# Mutating a minibinder against a DUF3088 protein

The target is a DUF3088 domain-containing protein from Verrucomicrobiota.

Target sequence: MNRDHLYIIKSGFQHEGHGPYYCPGCAEMVGLLEFYPELKEHVEIHWVDFARPRPELVELLGAENQSCPVLVLAAAPANLPSGLIIHSAHGRSFIEGTREIGLYLAHVRGTGRPFPP

Starting binder sequence: GFDVSELRNARSEEEALAALQRLYDRVDKPYSGPLSEEERREPKAYDAEIYAVYQERLEELRAQ

Modelled complex:
């Protein structure tokens, strides 16, 4: 794995007979990549279906770690700012959540930061 | 306590997958903001548990 892998839910999904929906957190990640297209040199996008199981994530991270968006890191990180939670499963490091991924990318790639809540 | 009997009794891999998907559909909710530690713990445990039952059933079906 030469790049971090960002898993994003495909838009337009149905749930319990209702839709179409999109994942707001995933949409925000797409927007970030649009604002900072140079991130694509370091981040590969993977589109997954909404319906679980999400086999790619189950294989990489285990069945308890299927949330999206998620950034699976190419290598175990070092020297990260305090307070940023890096999860580990199946020998892989990953970051869950839109805000957390945005904060990580801002730190390591110099993008703008997520606006404070 | 959730009822995994449909999954445990599936007669084919296709039936097992469909049963698993119905169990996930019962608990899937759109992300609506940060969750407490307690709120995060239970959904993750549920997800892992039903997937383990599914894998056990697949192994049974494949082993005869």
């Amino acid at each position: 794995m030469n790049r971090d892998h960002l898993y994003i839910i495909k838009s337009g999904f149905q749930h319990e007979g209702h839709g179409p929906y999109y994942c707001p957190g995933c949409a925000e990640m797409v927007g970030l990549l649009e604002f900072y297209p140079e991130l694509k040199e370091h981040v590969e996008i993977h589109w997954v279906d909404f319906a679980r199981p999400r086999p790619e994530l189950v294989e990489l991270l285990g069945a308890e770690n299927q949330s999206c968006p998620v950034l699976v890191l190419a290598a175990a990180p070092a020297n990260l700012p305090s307070g940023l939670i890096i999860h580990s499963a199946h020998g892989r490091s990953f970051i869950e959540g839109t805000r957390e991924i945005g904060l990580y990318l801002a730190h390591v790639r110099g993008t703008g930061r997520p606006f404070p809540p | 306590g959730f009822d995994v009997s449909e999954l445990r009794n599936a007669r084919s891999e296709e039936e097992a997958l469909a049963a698993l998907q119905r169990l996930y559909d019962r608990v899937d909710k759109p992300y609506s903001g940060p969750l407490s530690e307690e709120e995060r713990r239970e959904p993750k445990a549920y997800d892992a548990e039903i997937y383990a039952v599914y894998q056990e059933r697949l192994e049974e079906l494949r082993a005869q």

All structures and binding outcomes here are computed predictions, not measurements.

## 1. Y24K

The first design makes the mutation Y24K in the binder's second helix, and it is predicted to diminish binding. In the starting binder, Y24 rests against the target's R52 and P53 and hydrogen bonds to its Q66. The lysine version cannot be placed reliably on the target, but trading an aromatic ring for a positive charge beside an arginine is a plausible problem.

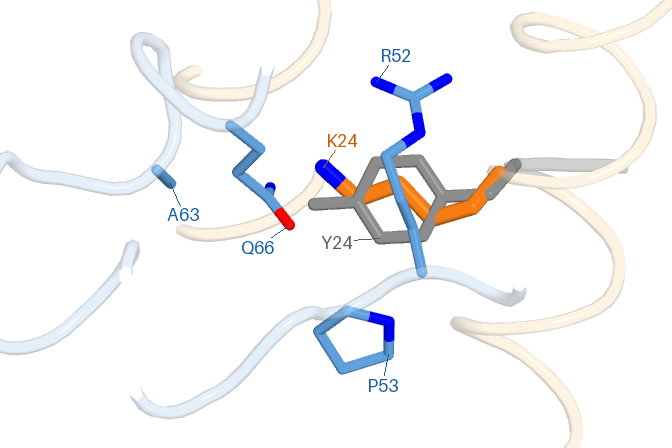
Y24K laid onto the earlier pose, with the old side chain in gray, the new one in orange, and target residues R52, P53, A63 and Q66 in blue. Dashes in these pictures mark polar contacts in a single prediction; the discussion ignores those that don't recur across predictions.

## 2. R40K

R40K, in helix 3, is predicted to boost binding greatly. Arginine and lysine both form a salt bridge with the target's E96, so that pairing alone does not explain the gain. Nearby, binder E37 now leans on target I85, while also approaching the like-charged E96. The shorter lysine may let this helix settle differently. This design becomes the parent sequence, the best so far and the base for further mutations.

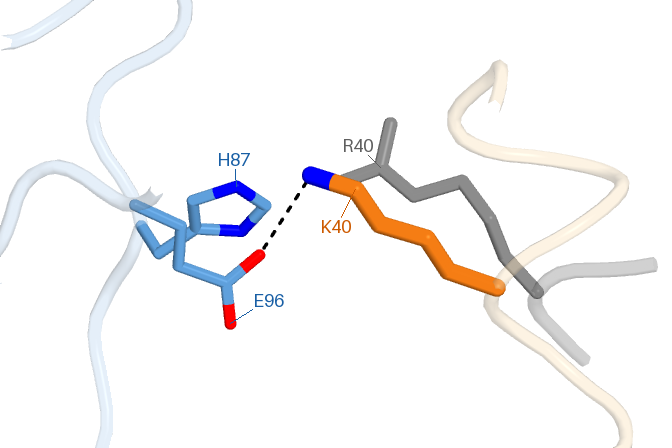
R40K beside the target's H87 and E96.

## 3. Y24I

Back in helix 2, Y24I is predicted to diminish binding sharply. The parent's tyrosine touches target R52, P53 and Q66, whereas the mutant yields no dependable model of the complex. Isoleucine is hydrophobic but has neither a flat ring nor a hydroxyl. Lysine lacks these too, which suggests that the site depends on tyrosine's shape, its hydrogen bond, or both.

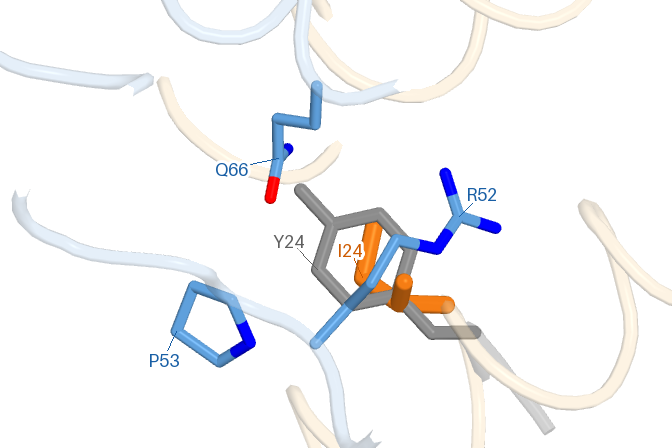
Y24I overlaid on the earlier pose, near target R52, P53 and Q66.

## 4. P30K

A large boost in binding is predicted for P30K, in helix 2. Neither residue keeps a consistent contact with the target, so the effect is probably indirect: proline restricts the backbone, and replacing it may let the helix adjust. Elsewhere, binder Q21 gains a hydrogen bond to the backbone of target R52, and binder D25 moves near the like-charged target E16. K30 joins K40 in the parent sequence.

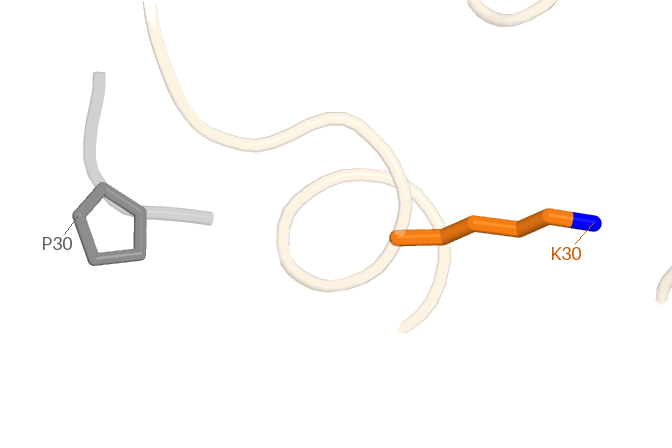
P30K with the old binder laid onto the new pose, and no target residue near enough to draw.

## 5. K44E

The charge reversal K44E, in helix 3, is predicted to diminish binding. K44 lies against the target's E64, hydrogen bonds to its N65 and forms a salt bridge with its E96. Glutamate keeps only the E64 packing and sets a negative charge beside E96, likely turning attraction into repulsion. Binder Q21 also loses its hydrogen bond to target R52. The parent keeps K44.

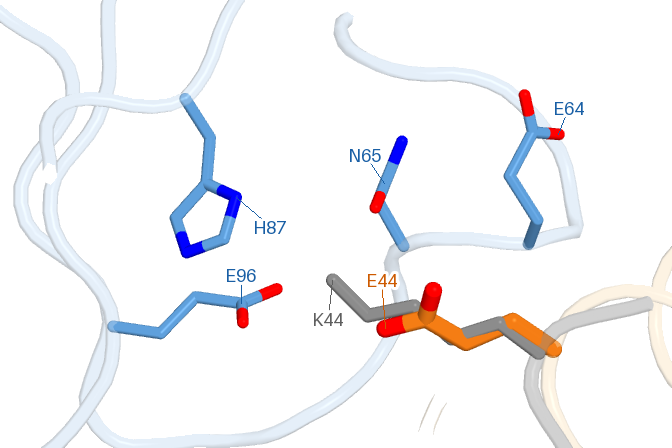
K44E among the target's E64, N65, H87 and E96.

## 6. L20D

With L20D in helix 2, predicted binding is greatly diminished. Leucine sits against the target's P53, while aspartate only grazes that proline and the neighboring R52. A proline ring offers a nonpolar surface, which a short, charged side chain is probably ill suited to cover. New packing between binder D25 and target H15 does not make up the difference.

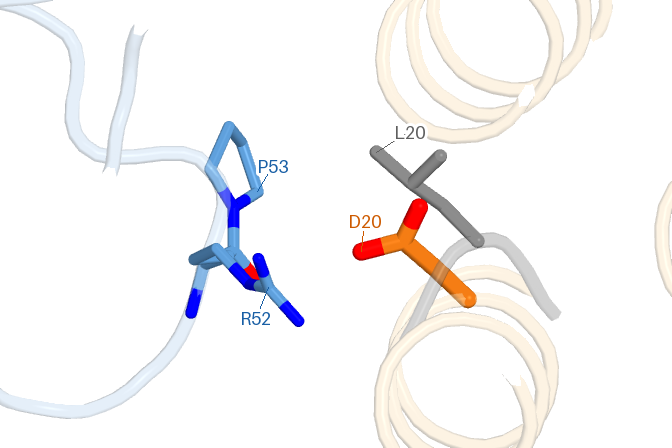
L20D next to target R52 and P53.

## 7. L17I

L17I, also in helix 2, is predicted to leave binding about the same. Isoleucine contacts the target's P53 as leucine does, so a similarly sized hydrophobic side chain seems to serve. The hydrogen bond from binder Q21 to target R52 disappears at no evident cost. The parent sequence retains L17.

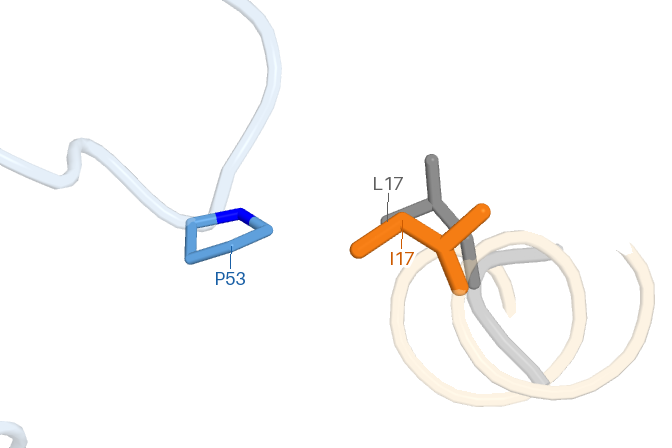
L17I alongside the target's P53.

## 8. K29R

Predicted binding is essentially unchanged by K29R in helix 2. In this comparison, both lysine and arginine form a salt bridge with the target's E16, and nothing else shifts. Either positive side chain appears adequate, and the mutation is not carried forward.

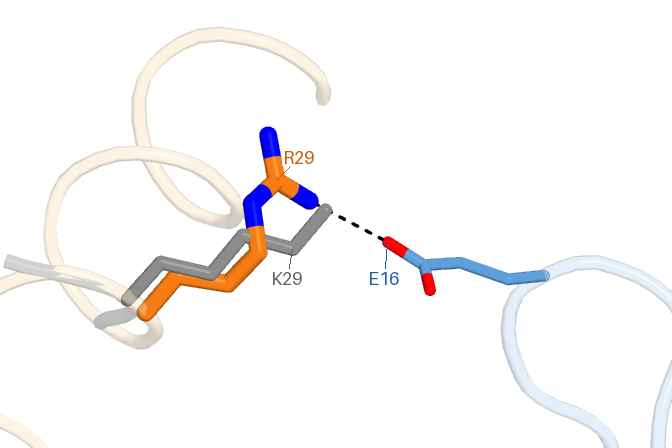
K29R with the target's E16.

## 9. Q21N

Q21N shortens a helix 2 side chain by one carbon and is predicted to boost binding. Both amides hydrogen bond to the backbone of target R52. Meanwhile, binder D25 is no longer close to the like-charged target E16, and binder Y51 comes off target P53. Asparagine may hold the same bond in a more comfortable arrangement, with less repulsion nearby. N21 enters the parent sequence alongside K30 and K40.

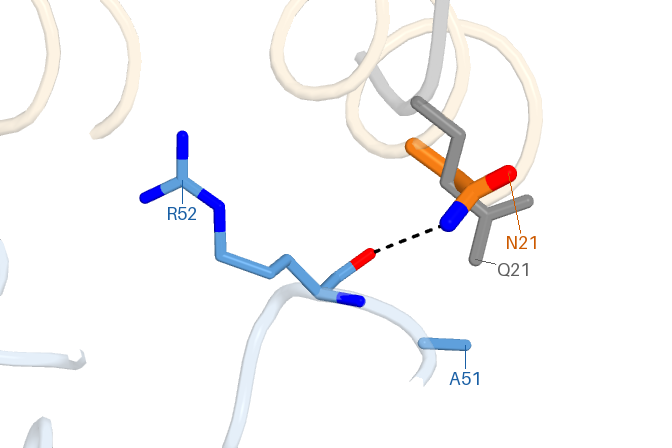
Q21N beside target A51 and R52.

## 10. E37S

In helix 3, E37S is predicted to diminish binding substantially. The parent's glutamate lies against the target's I85 and hydrogen bonds to its H87, despite sitting near the negative E96. Serine hardly reaches I85 or H87. The salt bridge from binder K40 to target E96 is also lost, and binder L17 and Y24 leave target P53. Glutamate's reach seems to be worth more than relief from a like charge.

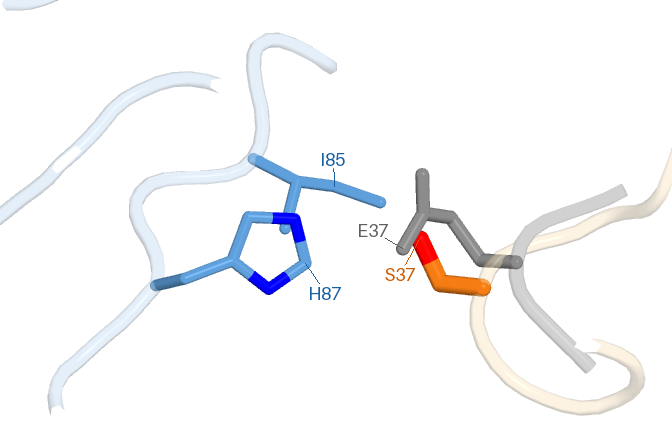
E37S near the target's I85 and H87.

## 11. A48K

The helix 3 mutation A48K makes little difference to predicted binding. Alanine only brushes the target's A63 and E64, while lysine extends far enough to lie against E64, though without a salt bridge. The added contact may be too modest to repay restraining a flexible side chain. A48 stays in the parent sequence.

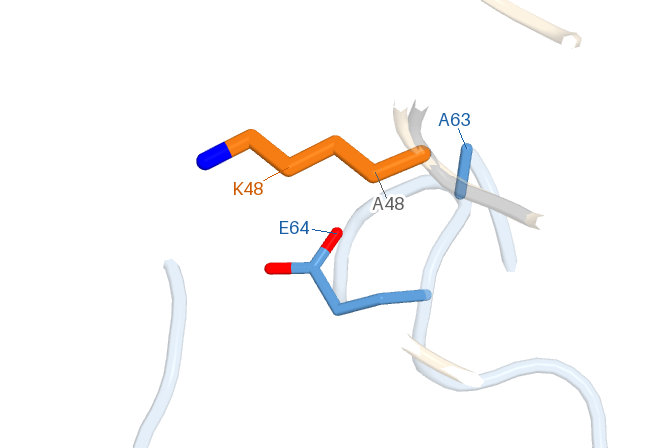
A48K next to target A63 and E64.

## 12. L20F

L20F, in helix 2, is predicted to diminish binding strongly. Phenylalanine touches both R52 and P53 of the target, where leucine meets only P53. However, binder L17 and Y24 lose their hold on that proline, and binder D28 loses its salt bridge to target R52. The larger ring probably displaces its neighbors. Together with L20D, this points to a site that needs a nonpolar side chain of moderate size.

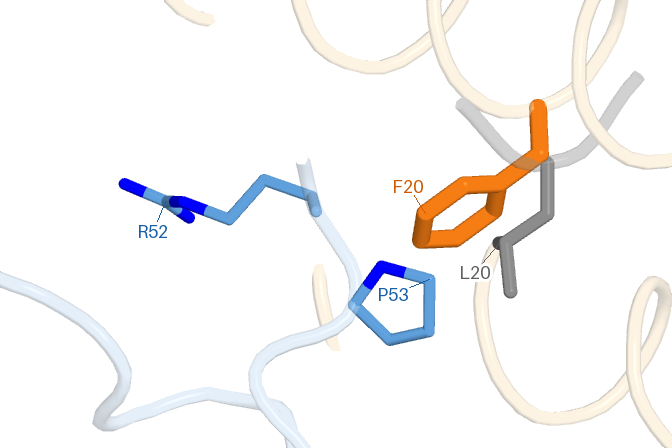
L20F with the target's R52 and P53.

## 13. Y51R

Binding is predicted to diminish steeply with Y51R in helix 3. The parent's tyrosine covers the target's V58 and A63, a small hydrophobic patch. The mutant's position on the target is too uncertain to read contacts from, but a charged arginine is likely a poor substitute for a ring on that surface.

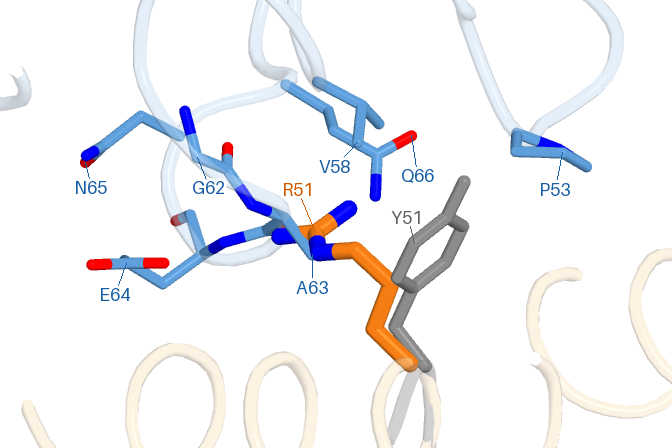
Y51R placed on the earlier pose, amid target residues including P53, V58, A63 and E64.

## 14. D28W

The helix 2 mutation D28W is predicted to diminish binding by a wide margin. Aspartate forms a salt bridge with the target's R52, and tryptophan merely rests against that arginine. Binder A48 and Y51 gain packing on target E64 and P53, respectively, without rescuing the design. The missing charge is a likely cause, though the added bulk may contribute.

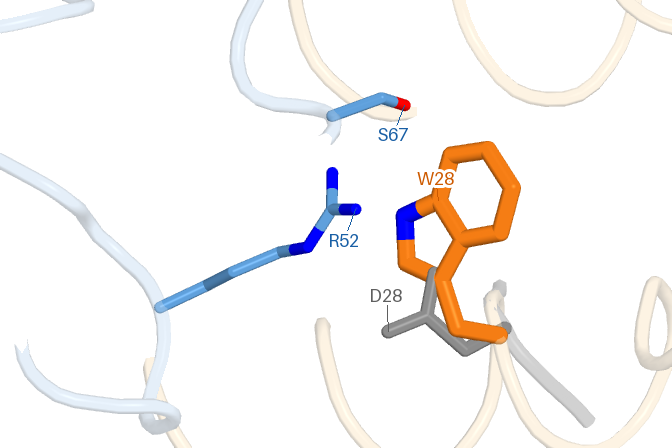
D28W beside target R52 and S67.

## 15. L17Y

L17Y, in helix 2, is predicted to diminish binding. Tyrosine still contacts the target's P53, and binder Y51 and Y54 now reach it too. But binder Y24 slips off that proline, and binder D47 loses its salt bridge with target R52. Since isoleucine is tolerated here, the larger ring may be rearranging the residues around it.

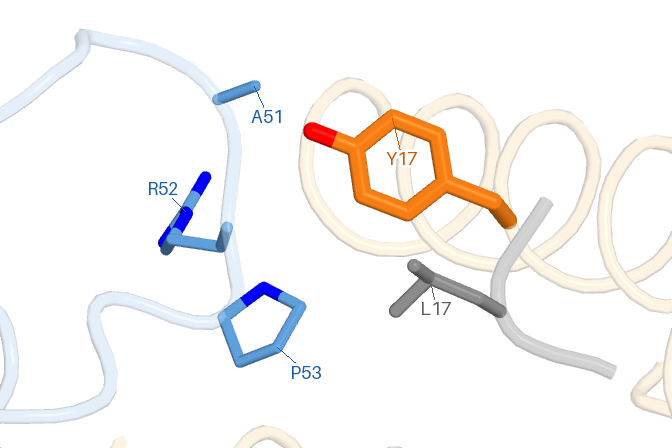
L17Y near the target's A51, R52 and P53.

## 16. N21D

For N21D in helix 2, the prediction is greatly diminished binding. Asparagine hydrogen bonds to the backbone of target R52, whereas aspartate scarcely meets the target's A51 and R52. The side chains are almost the same size, but aspartate lacks the amide's hydrogen bond donor. Glutamine also has that donor and makes the bond, which suggests that donating is what matters here.

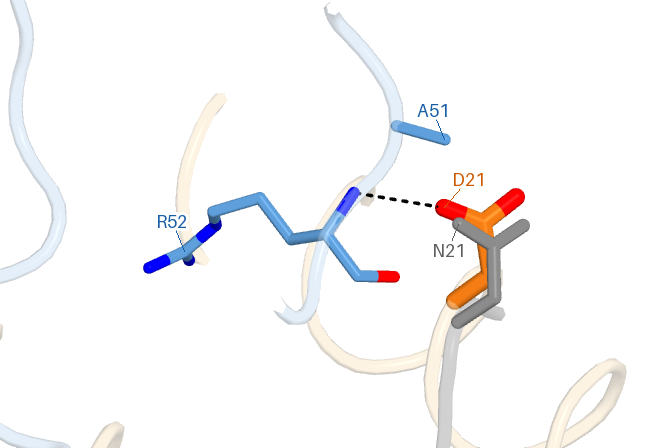
N21D alongside target A51 and R52.

## What this target wants from a binder

The best design carries Q21N, P30K and R40K, which together are predicted to boost binding greatly over the starting binder.

Final binder sequence: GFDVSELRNARSEEEALAALNRLYDRVDKKYSGPLSEEEKREPKAYDAEIYAVYQERLEELRAQ

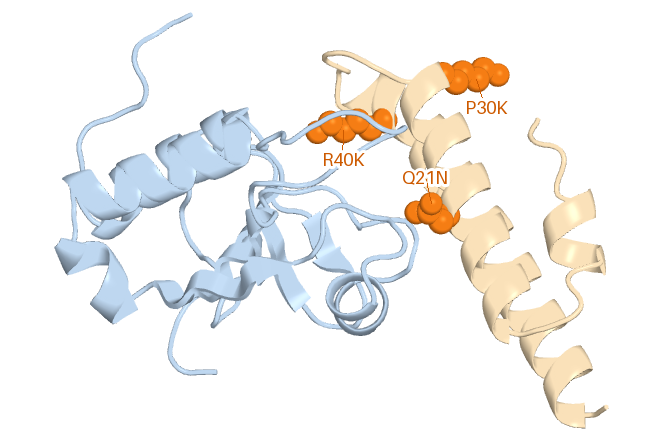
The final complex, with the target in pale blue, the binder in pale orange, and the side chains changed by Q21N, P30K and R40K as orange spheres.

The predictions favor a binder that fits closely around the target's R52 and P53. On helix 2, that means medium-sized hydrophobic side chains at 17 and 20 against the proline, and a tyrosine at 24 that also hydrogen bonds to target Q66. An amide at binder position 21, preferably asparagine, meets the arginine's backbone. Binder D28 and D47 pair with its charge, although D47 is not tested by mutation.

On helix 3, the predictions favor lysines at 40 and 44 facing target E96, a glutamate at 37 reaching target I85 and H87, and a tyrosine at 51 over target V58 and A63. Away from direct contact, lysine is strongly preferred to proline at binder position 30.

They disfavor new charges at binder positions 20, 21, 24 and 51, a negative charge at 44, and large rings at 17, 20 and 28. Shortening E37 to serine or swapping Y24 for isoleucine is also costly. Extra contact is no guarantee of better predicted binding, because a side chain that touches more of the target can cost its neighbors their own contacts.